# Side-chain swaps in a minibinder against a PPC domain-containing protein

A tryptophan, the only one in the target, sits on a strand at the binding site of this PPC domain-containing protein from Bacillota. Nearby are proline-containing loops and a group of basic side chains. The 67-residue minibinder meets this surface with two helices and the loop that follows them. All structures here are computed, so every effect on binding is a prediction rather than a measurement.

Target sequence: MKYQKGNIGRVFAVKMEHGDDLLEELKKLAVRENIESAGMYMIGALKSAALVTGPRALTVPPEVEWVSFADGREIVGLGTIFHDGNEPVVHLHSVFGKGESALAGCVRKDTEVYLVVEIIIMEFTGINAMRGIDPALGMKVMMLG

Starting binder: GKFTPEQRKLFKKMARLVRQLRKAMAEGDKPATARLEAAVTKAVLELEAAGVDVYSGNYYYDPDDDN

Backbone model:
Amino acid sequence: MKYQKGNIGRVFAVKMEHGDDLLEELKKLAVRENIESAGMYMIGALKSAALVTGPRALTVPPEVEWVSFADGREIVGLGTIFHDGNEPVVHLHSVFGKGESALAGCVRKDTEVYLVVEIIIMEFTGINAMRGIDPALGMKVMMLG
Amino acid sequence: GKFTPEQRKLFKKMARLVRQLRKAMAEGDKPATARLEAAVTKAVLELEAAGVDVYSGNYYYDPDDDN
């Protein structure tokens, strides 16, 4: 286990509007405001999303299961934003509820907002974290500097 | 999106190198670990240059590779 200690800096209250692309608008905001490291949480509804719902097998690196929906669902999401040296990277995991069904995973694309999504972003200070290659995993992950 | 044939080939190469690296690490082979870390890093960068999102682990399964 590795960690760093920091503080909360700026806080953003964000309203995504009907028809917004959630991930695209989050990326634009992070660029505009120069958000380099942050945590966030959200509630609301999406018409659609495509997500990774876990590994097919416990290999490293994993090959992943993909699911998409376009039939409207509730979203409860938790995310991070860390810079990769070129741009901020939004990393969002969510649960999507409809009836008794729940899809859970890493939200990747096609994220159309239905009605509204309400988001709190808490920017960090004093944390030296970036997205970088971990060779032992064969992917880019959060790296603590 | 699914991998192109070139992306799939690069992924298989990288995944094999990761397995070799993890074995070298478990065996405590420091020279092999260092060499394989560099090789995996290069392979990940090649995947990214070929249009694969290496951050999110968009390593699509291809059932046609079951041979």
């Amino acid at each position: 286990m590795k960690y760093q200690k920091g503080n909360i800096g700026r806080v953003f209250a964000v309203k995504m509007e009907h028809g917004d692309d959630l991930l695209e608008e989050l990326k634009k905001l992070a660029v505009r405001e120069n958000i380099e490291s942050a945590g966030m949480y959200m509630i609301g509804a999406l018409k659609s999303a495509a997500l990774v719902t876990g590994p097919r097998a416990l290999t490293v690196p994993p090959e992943v299961e993909w699911v998409s929906f376009a039939d409207g669902r509730e979203i409860v999401g938790l995310g991070t934003i860390f810079h990769d040296g070129n741009e901020p990277v939004v990393h969002l995991h969510s649960v999507f509820g409809k009836g008794e069904s729940a899809l859970a995973g890493c939200v990747r694309k096609d994220t159309e907002v239905y009605l509204v999504v309400e988001i709190i972003i808490m920017e960090f200070t004093g944390i030296n974290a970036m997205r970088g290659i971990d060779p032992a995993l064969g992917m880019k992950v959060m790296m603590l500097g | 999106g699914k991998f192109t044939p070139e992306q799939r080939k690069l992924f298989k190469k990288m995944a094999r190198l990761v397995r070799q690296l993890r074995k070298a690490m478990a065996e405590g082979d420091k020279p092999a670990t260092a060499r394989l870390e560099a090789a995996v890093t290069k392979a990940v960068l090649e995947l990214e240059a070929a249009g694969v999102d290496v951050y999110s682990g968009n390593y699509y399964y291809d059932p046609d590779d079951d041979n």

Each mutant is made from, and compared with, the template, meaning the best design so far. Swaps always refer to binder positions.

## V44E

V44E ranks far lower than the starting design and has no reliable bound model. Val44, in binder helix 2, rests on target Ile133 and Gly138. Glutamate probably brings an uncompensated charge to this nonpolar contact.

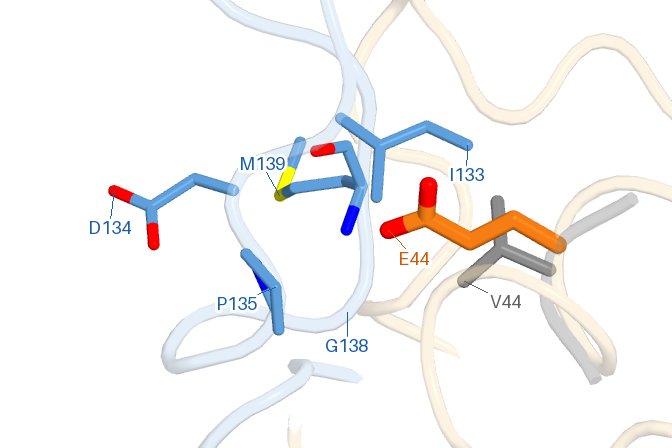
V44E laid onto the earlier pose near target Ile133 and Gly138, with the old side chain gray, the new one orange and target residues blue. The close-ups each come from a single predicted structure, whose polar contacts are dashed; the discussion ignores those that don't recur across predictions.

## V18W/R22N

This helix 1 pair scores far below the template, and its placement is uncertain. Binder Val18 ordinarily lies against target Val60, Pro61 and Leu137, while binder Arg22 touches Val60 and hydrogen-bonds to the backbone of target Ala136. Tryptophan may be too bulky, asparagine too short, or both.

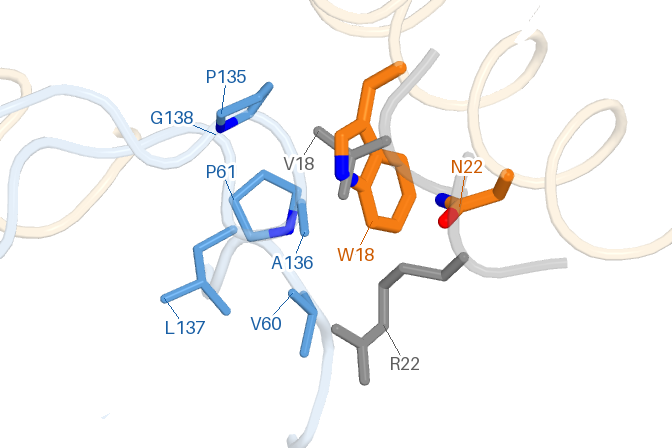
V18W/R22N with target Val60, Pro61, Ala136 and Leu137.

## L21I/Y59L

L21I/Y59L is inferior by the score. In helix 1, isoleucine keeps leucine's contact with target Pro135. The larger change is in the binder loop, where Tyr59 packs against target Pro61 and hydrogen-bonds to the backbones of Val64 and Gly138. Leu59 only grazes target Trp66, although either swap could contribute to the drop.

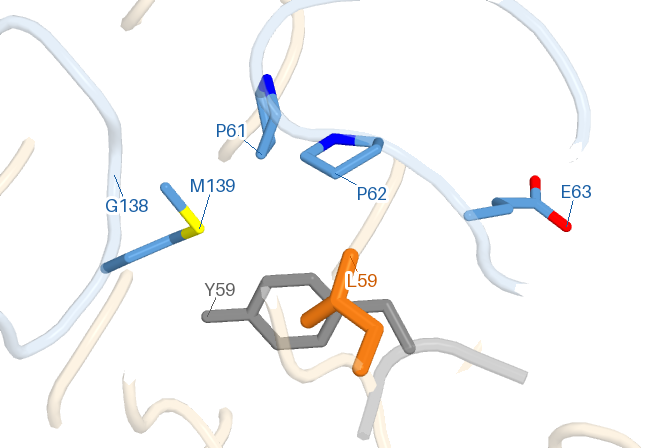
Y59L near target Pro61 and Gly138.

## R8N/Y59H

The mutant R8N/Y59H ranks lower. Asparagine in helix 1 gives up Arg8's salt bridge to target Glu63, and histidine trades the contacts of Tyr59 for a faint one with target Arg108. The two losses cannot be weighed separately.

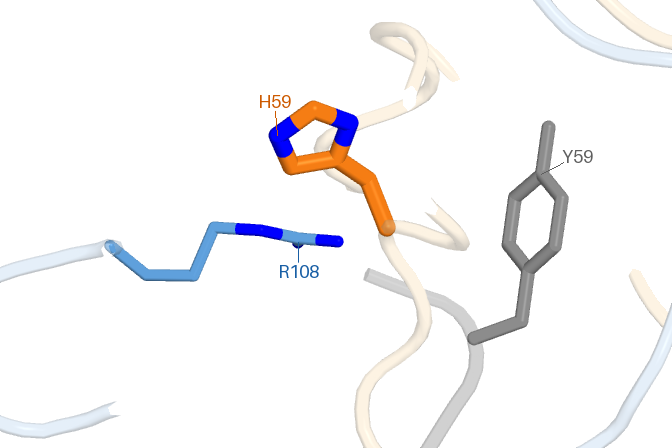
Y59H beside target Arg108, with the old binder laid onto the new pose.

## Y59R

Y59R scores about level with the template, which is retained. Arginine makes no lasting target contact, but binder Asp53 gains a salt bridge to target Arg108, and binder Ser56 shifts its hydrogen bonding from Arg108 to target His91 and Arg131. This rearrangement may compensate, so the tyrosine appears replaceable.

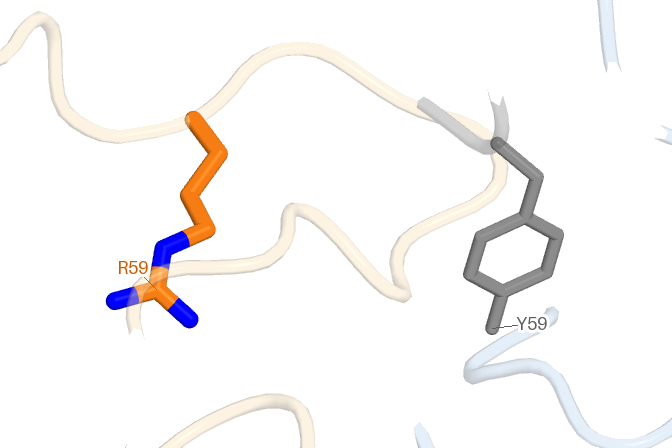
Y59R with the old binder laid onto the new pose and no target residue close enough to draw.

## V40F/Y59M

With V40F/Y59M, the design ranks far lower and cannot be placed with confidence. Val40 in helix 2 normally meets target Pro135, where a phenyl ring may not fit. Methionine also removes the ring and hydroxyl of Tyr59, so the cause remains open.

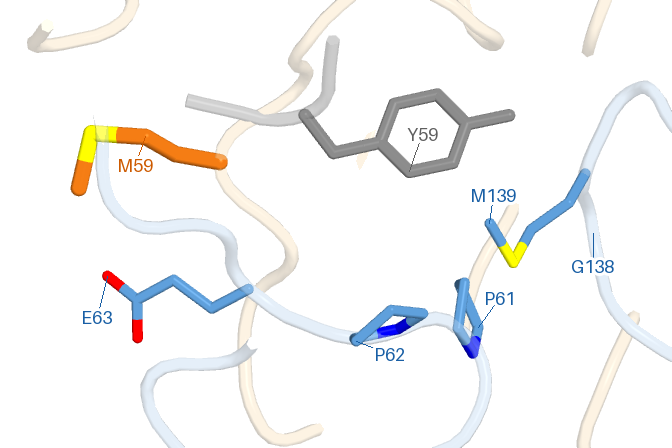
Y59M near target Pro61 and Gly138.

## V40I/V44I

These two helix 2 swaps together score below the template. Ile40 still meets target Pro135, and Ile44 still meets target Ile133 and Gly138. However, binder Val18, Leu45 and Asn58 lose their respective contacts with target Leu137, Ile133 and Trp66. Even an extra methyl group at each position may alter how the binder sits.

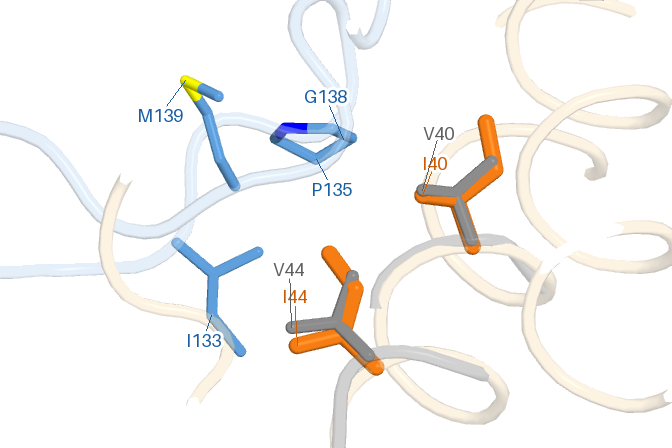
V40I/V44I with target Ile133, Pro135 and Gly138.

## E37F/V44K

E37F/V44K is far inferior by the score and yields no dependable pose. Phenylalanine replaces the helix 2 glutamate that lies against target Pro135, while lysine puts a charge where Val44 meets target Ile133. The result fits a dislike of charge at position 44, though Phe37 may also contribute.

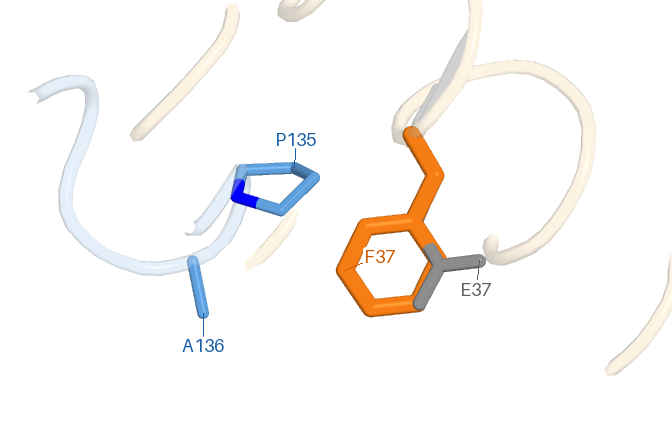
E37F laid onto the earlier pose beside target Pro135 and Ala136.

## Y55D/S56N

The loop mutant Y55D/S56N ranks higher and becomes the template. Tyr55 lies across target Val89, His91, Arg131 and Lys140, hydrogen-bonding to His91 and Arg131. Aspartate keeps the Lys140 contact, forms a salt bridge with Arg131 and takes over the backbone hydrogen bond to target Arg108 from Ser56.

Binder Asn56 now hydrogen-bonds to His91 and Arg131 and pairs its backbone with that of Lys140. An acid beside an amide seems well suited to this basic patch, though neither swap can be credited alone.

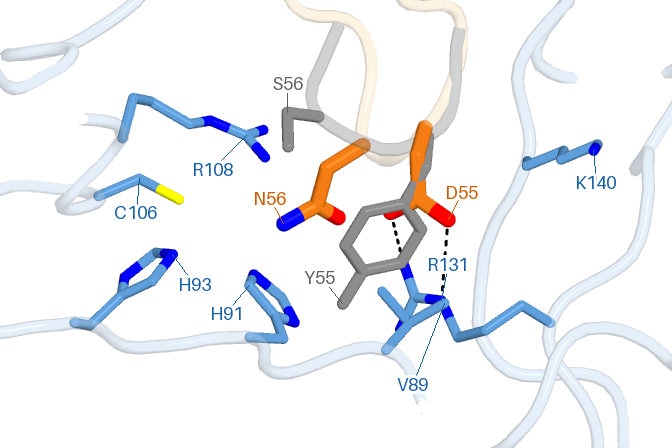
Y55D/S56N with target His91, Arg108, Arg131 and Lys140.

## F3M

F3M is superior by the score and is carried forward. Phe3, near the binder's N-terminus, has no persistent target contact, and methionine only brushes target Glu63. Binder Asp53 gains a salt bridge to target Arg108, while binder Asn58 loses its hydrogen bond to that arginine. These contacts do not clearly explain the gain.

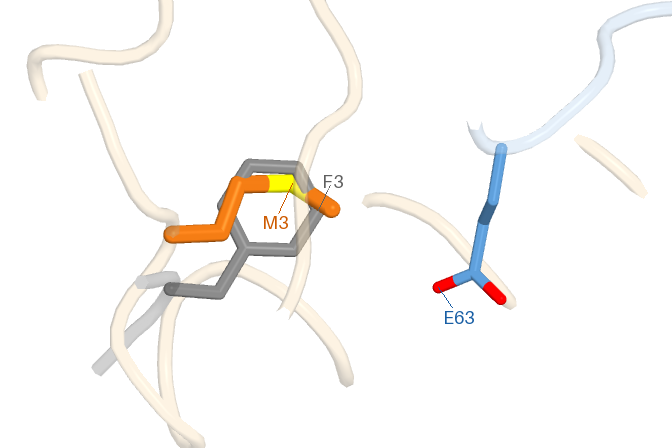
F3M beside target Glu63.

## E48W/N58T

E48W/N58T scores below the new template. Tryptophan in helix 2 lies against target Lys140 but cannot reproduce Glu48's salt bridge, and binder Asp55 pairs with the lysine instead. In the loop, threonine touches target Trp66 and Arg108 as asparagine does. Losing the acid is a plausible but unisolated cause.

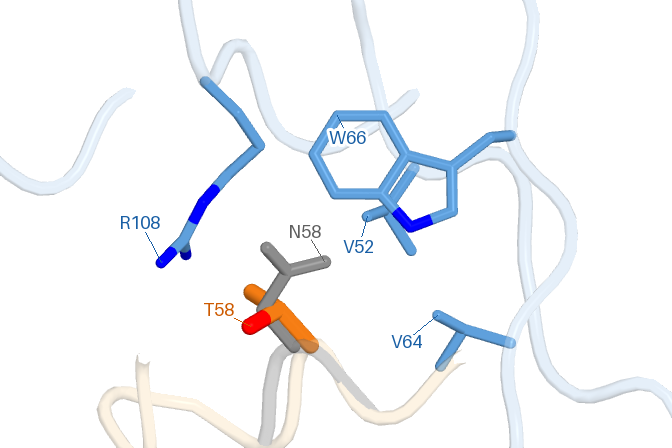
N58T with target Val52, Val64, Trp66 and Arg108.

## V40L

V40L alone ranks far lower. Leucine preserves the contact with target Pro135, but binder Ala15, on the other helix, loses target Pro61. Every larger residue tried at position 40 occurs in a lower-ranked mutant, suggesting that valine sets a close spacing between binder and target.

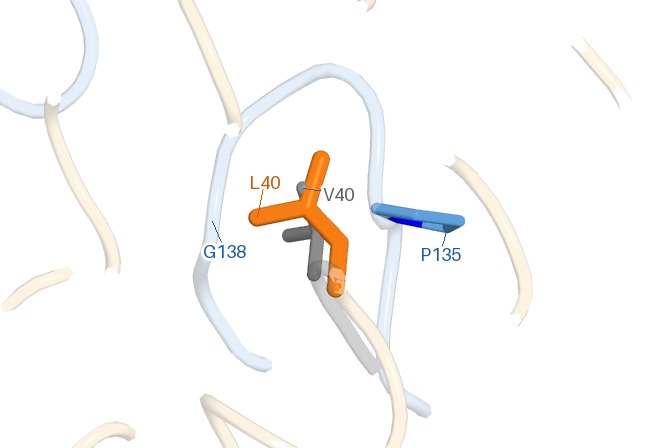
V40L with target Pro135 and Gly138.

## N56Y

The single swap N56Y is inferior by the score. Tyrosine still packs against target His91 and keeps the backbone pairing with target Lys140, but asparagine's hydrogen bond to the histidine disappears. A compact amide probably meets this partner better than a long aromatic side chain does.

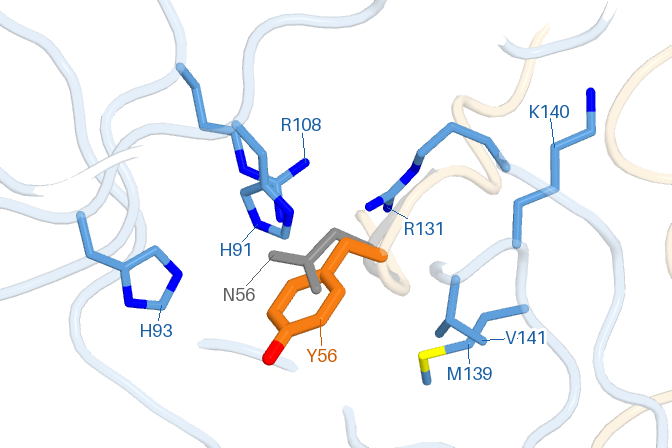
N56Y with target His91, Arg108 and Lys140.

## F11P

F11P scores far below the template. Phe11 covers target Pro61 and Glu63, whereas proline holds neither. The binder also loses Arg8's salt bridge, Ala15's packing and Tyr59's backbone bond to target Val64. Proline lacks a backbone NH and probably distorts helix 1, which would spread the damage.

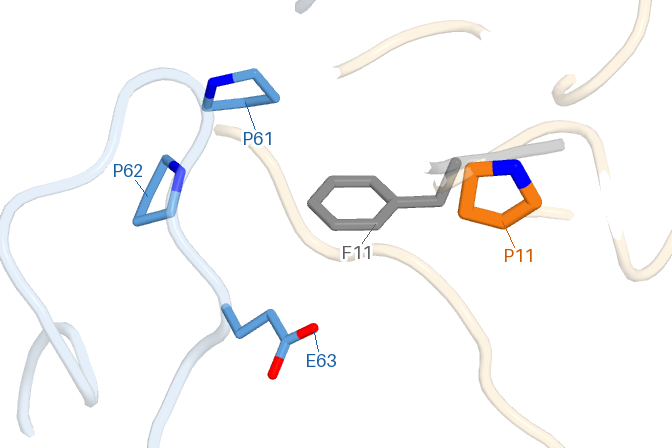
F11P with target Pro61, Pro62 and Glu63.

## A15N/D55Y

A15N/D55Y ranks far lower. Asparagine replaces a small helix 1 side chain set against target Pro61 and only skims it and Val60. The restored Tyr55 hydrogen-bonds to target Asp84 and packs against Val89, Arg131 and Lys140, but forfeits the salt bridge to Arg131. Both changes could matter.

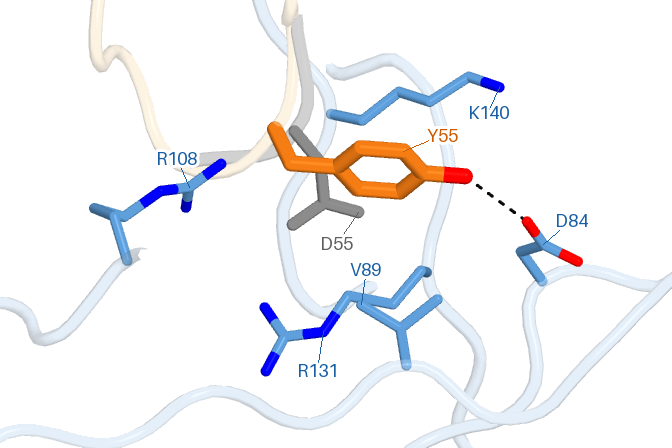
D55Y with target Asp84, Val89, Arg131 and Lys140.

## N58F/Y61F

The loop pair N58F/Y61F scores above the template and replaces it. Asn58 touches target Trp66 and Arg108, and phenylalanine extends that contact to target Val52 and Val64. Binder Phe61 keeps tyrosine's backbone hydrogen bond to target Arg56. Fuller coverage of the nonpolar patch around the tryptophan is the likelier explanation, although the swaps are only tested together.

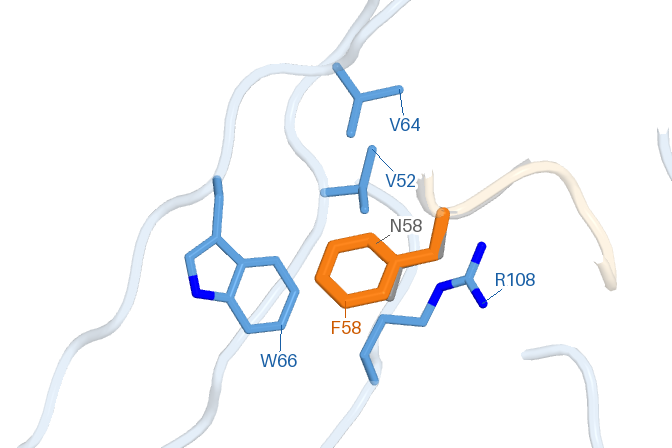
N58F with target Val52, Val64, Trp66 and Arg108.

## L21W

By the score, L21W is far inferior. Leucine rests on target Pro135, but tryptophan moves to target Ala136, which binder Met25 no longer touches. The indole seems too large to sit against this loop without displacing its neighbor.

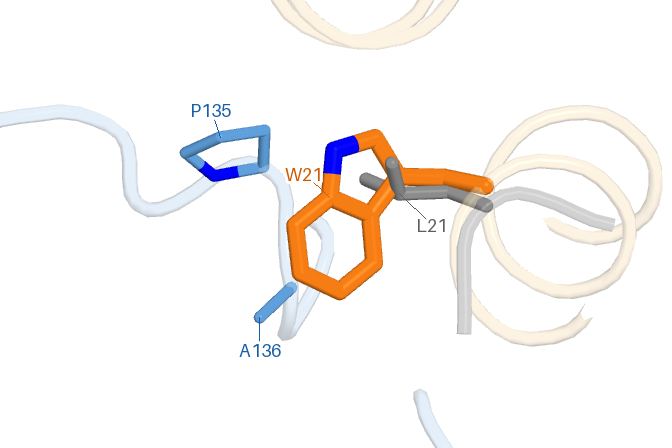
L21W with target Pro135 and Ala136.

## R22D/D55Y

R22D/D55Y scores far below the template. Asp22 loses arginine's contact with target Val60 and its hydrogen bond to the Ala136 backbone, and other helix 1 contacts with target Glu63, Ala136 and Leu137 lapse. Tyr55 again reaches target Asp84 while giving up the salt bridge to target Arg131. Neither swap is isolated.

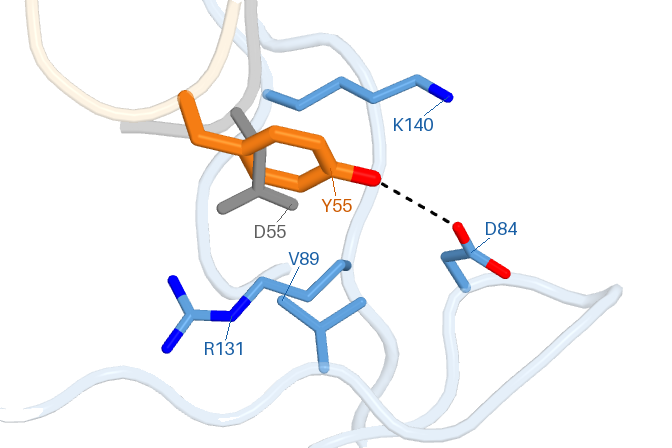
D55Y beside target Asp84, Val89, Arg131 and Lys140.

## The resulting design

The best design carries F3M/Y55D/S56N/N58F/Y61F. It ranks far higher than the starting binder, and its interface is predicted with confidence.

Final binder: GKMTPEQRKLFKKMARLVRQLRKAMAEGDKPATARLEAAVTKAVLELEAAGVDVDNGFYYFDPDDDN

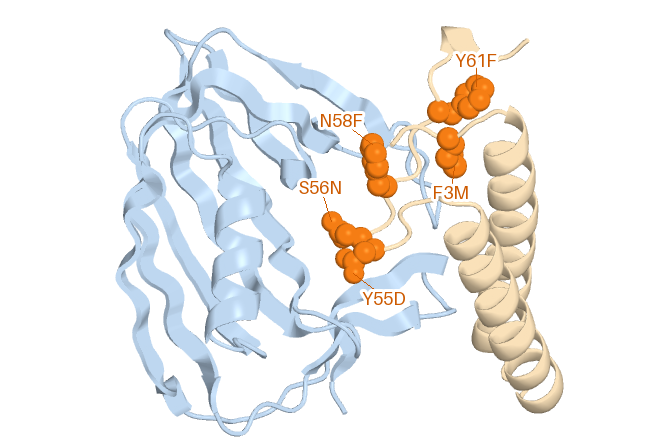
The final complex, with the target pale blue, the binder pale orange and side chains that differ from the start shown as orange spheres.

## What the target favors

Against the target loops bearing Pro61 and Pro135 and the adjoining Ile133 and Gly138, the predictions favor closely fitting nonpolar side chains: binder Phe11, Ala15, Val18, Leu21, Val40 and Val44. Around these, the best model keeps binder Arg8 paired with target Glu63, binder Arg22 with the Ala136 backbone and binder Glu48 with target Lys140.

The binder loop faces two kinds of surface. At target Arg108, Arg131 and His91, the models favor acids at binder positions 53 and 55 and an amide at 56. At target Trp66, Val52 and Val64, they favor an aromatic ring at position 58, tested alongside Phe61. Binder Tyr59 is well connected but can be exchanged for arginine, and Met3 is preferred for unclear reasons.

The predictions argue against tryptophan at binder position 21, added bulk at 40, charge at 44, proline at 11 and tyrosine at 56. Evidence from paired swaps also cautions against enlarging Ala15 or Val18, shortening Arg22 and returning Asp55 to tyrosine.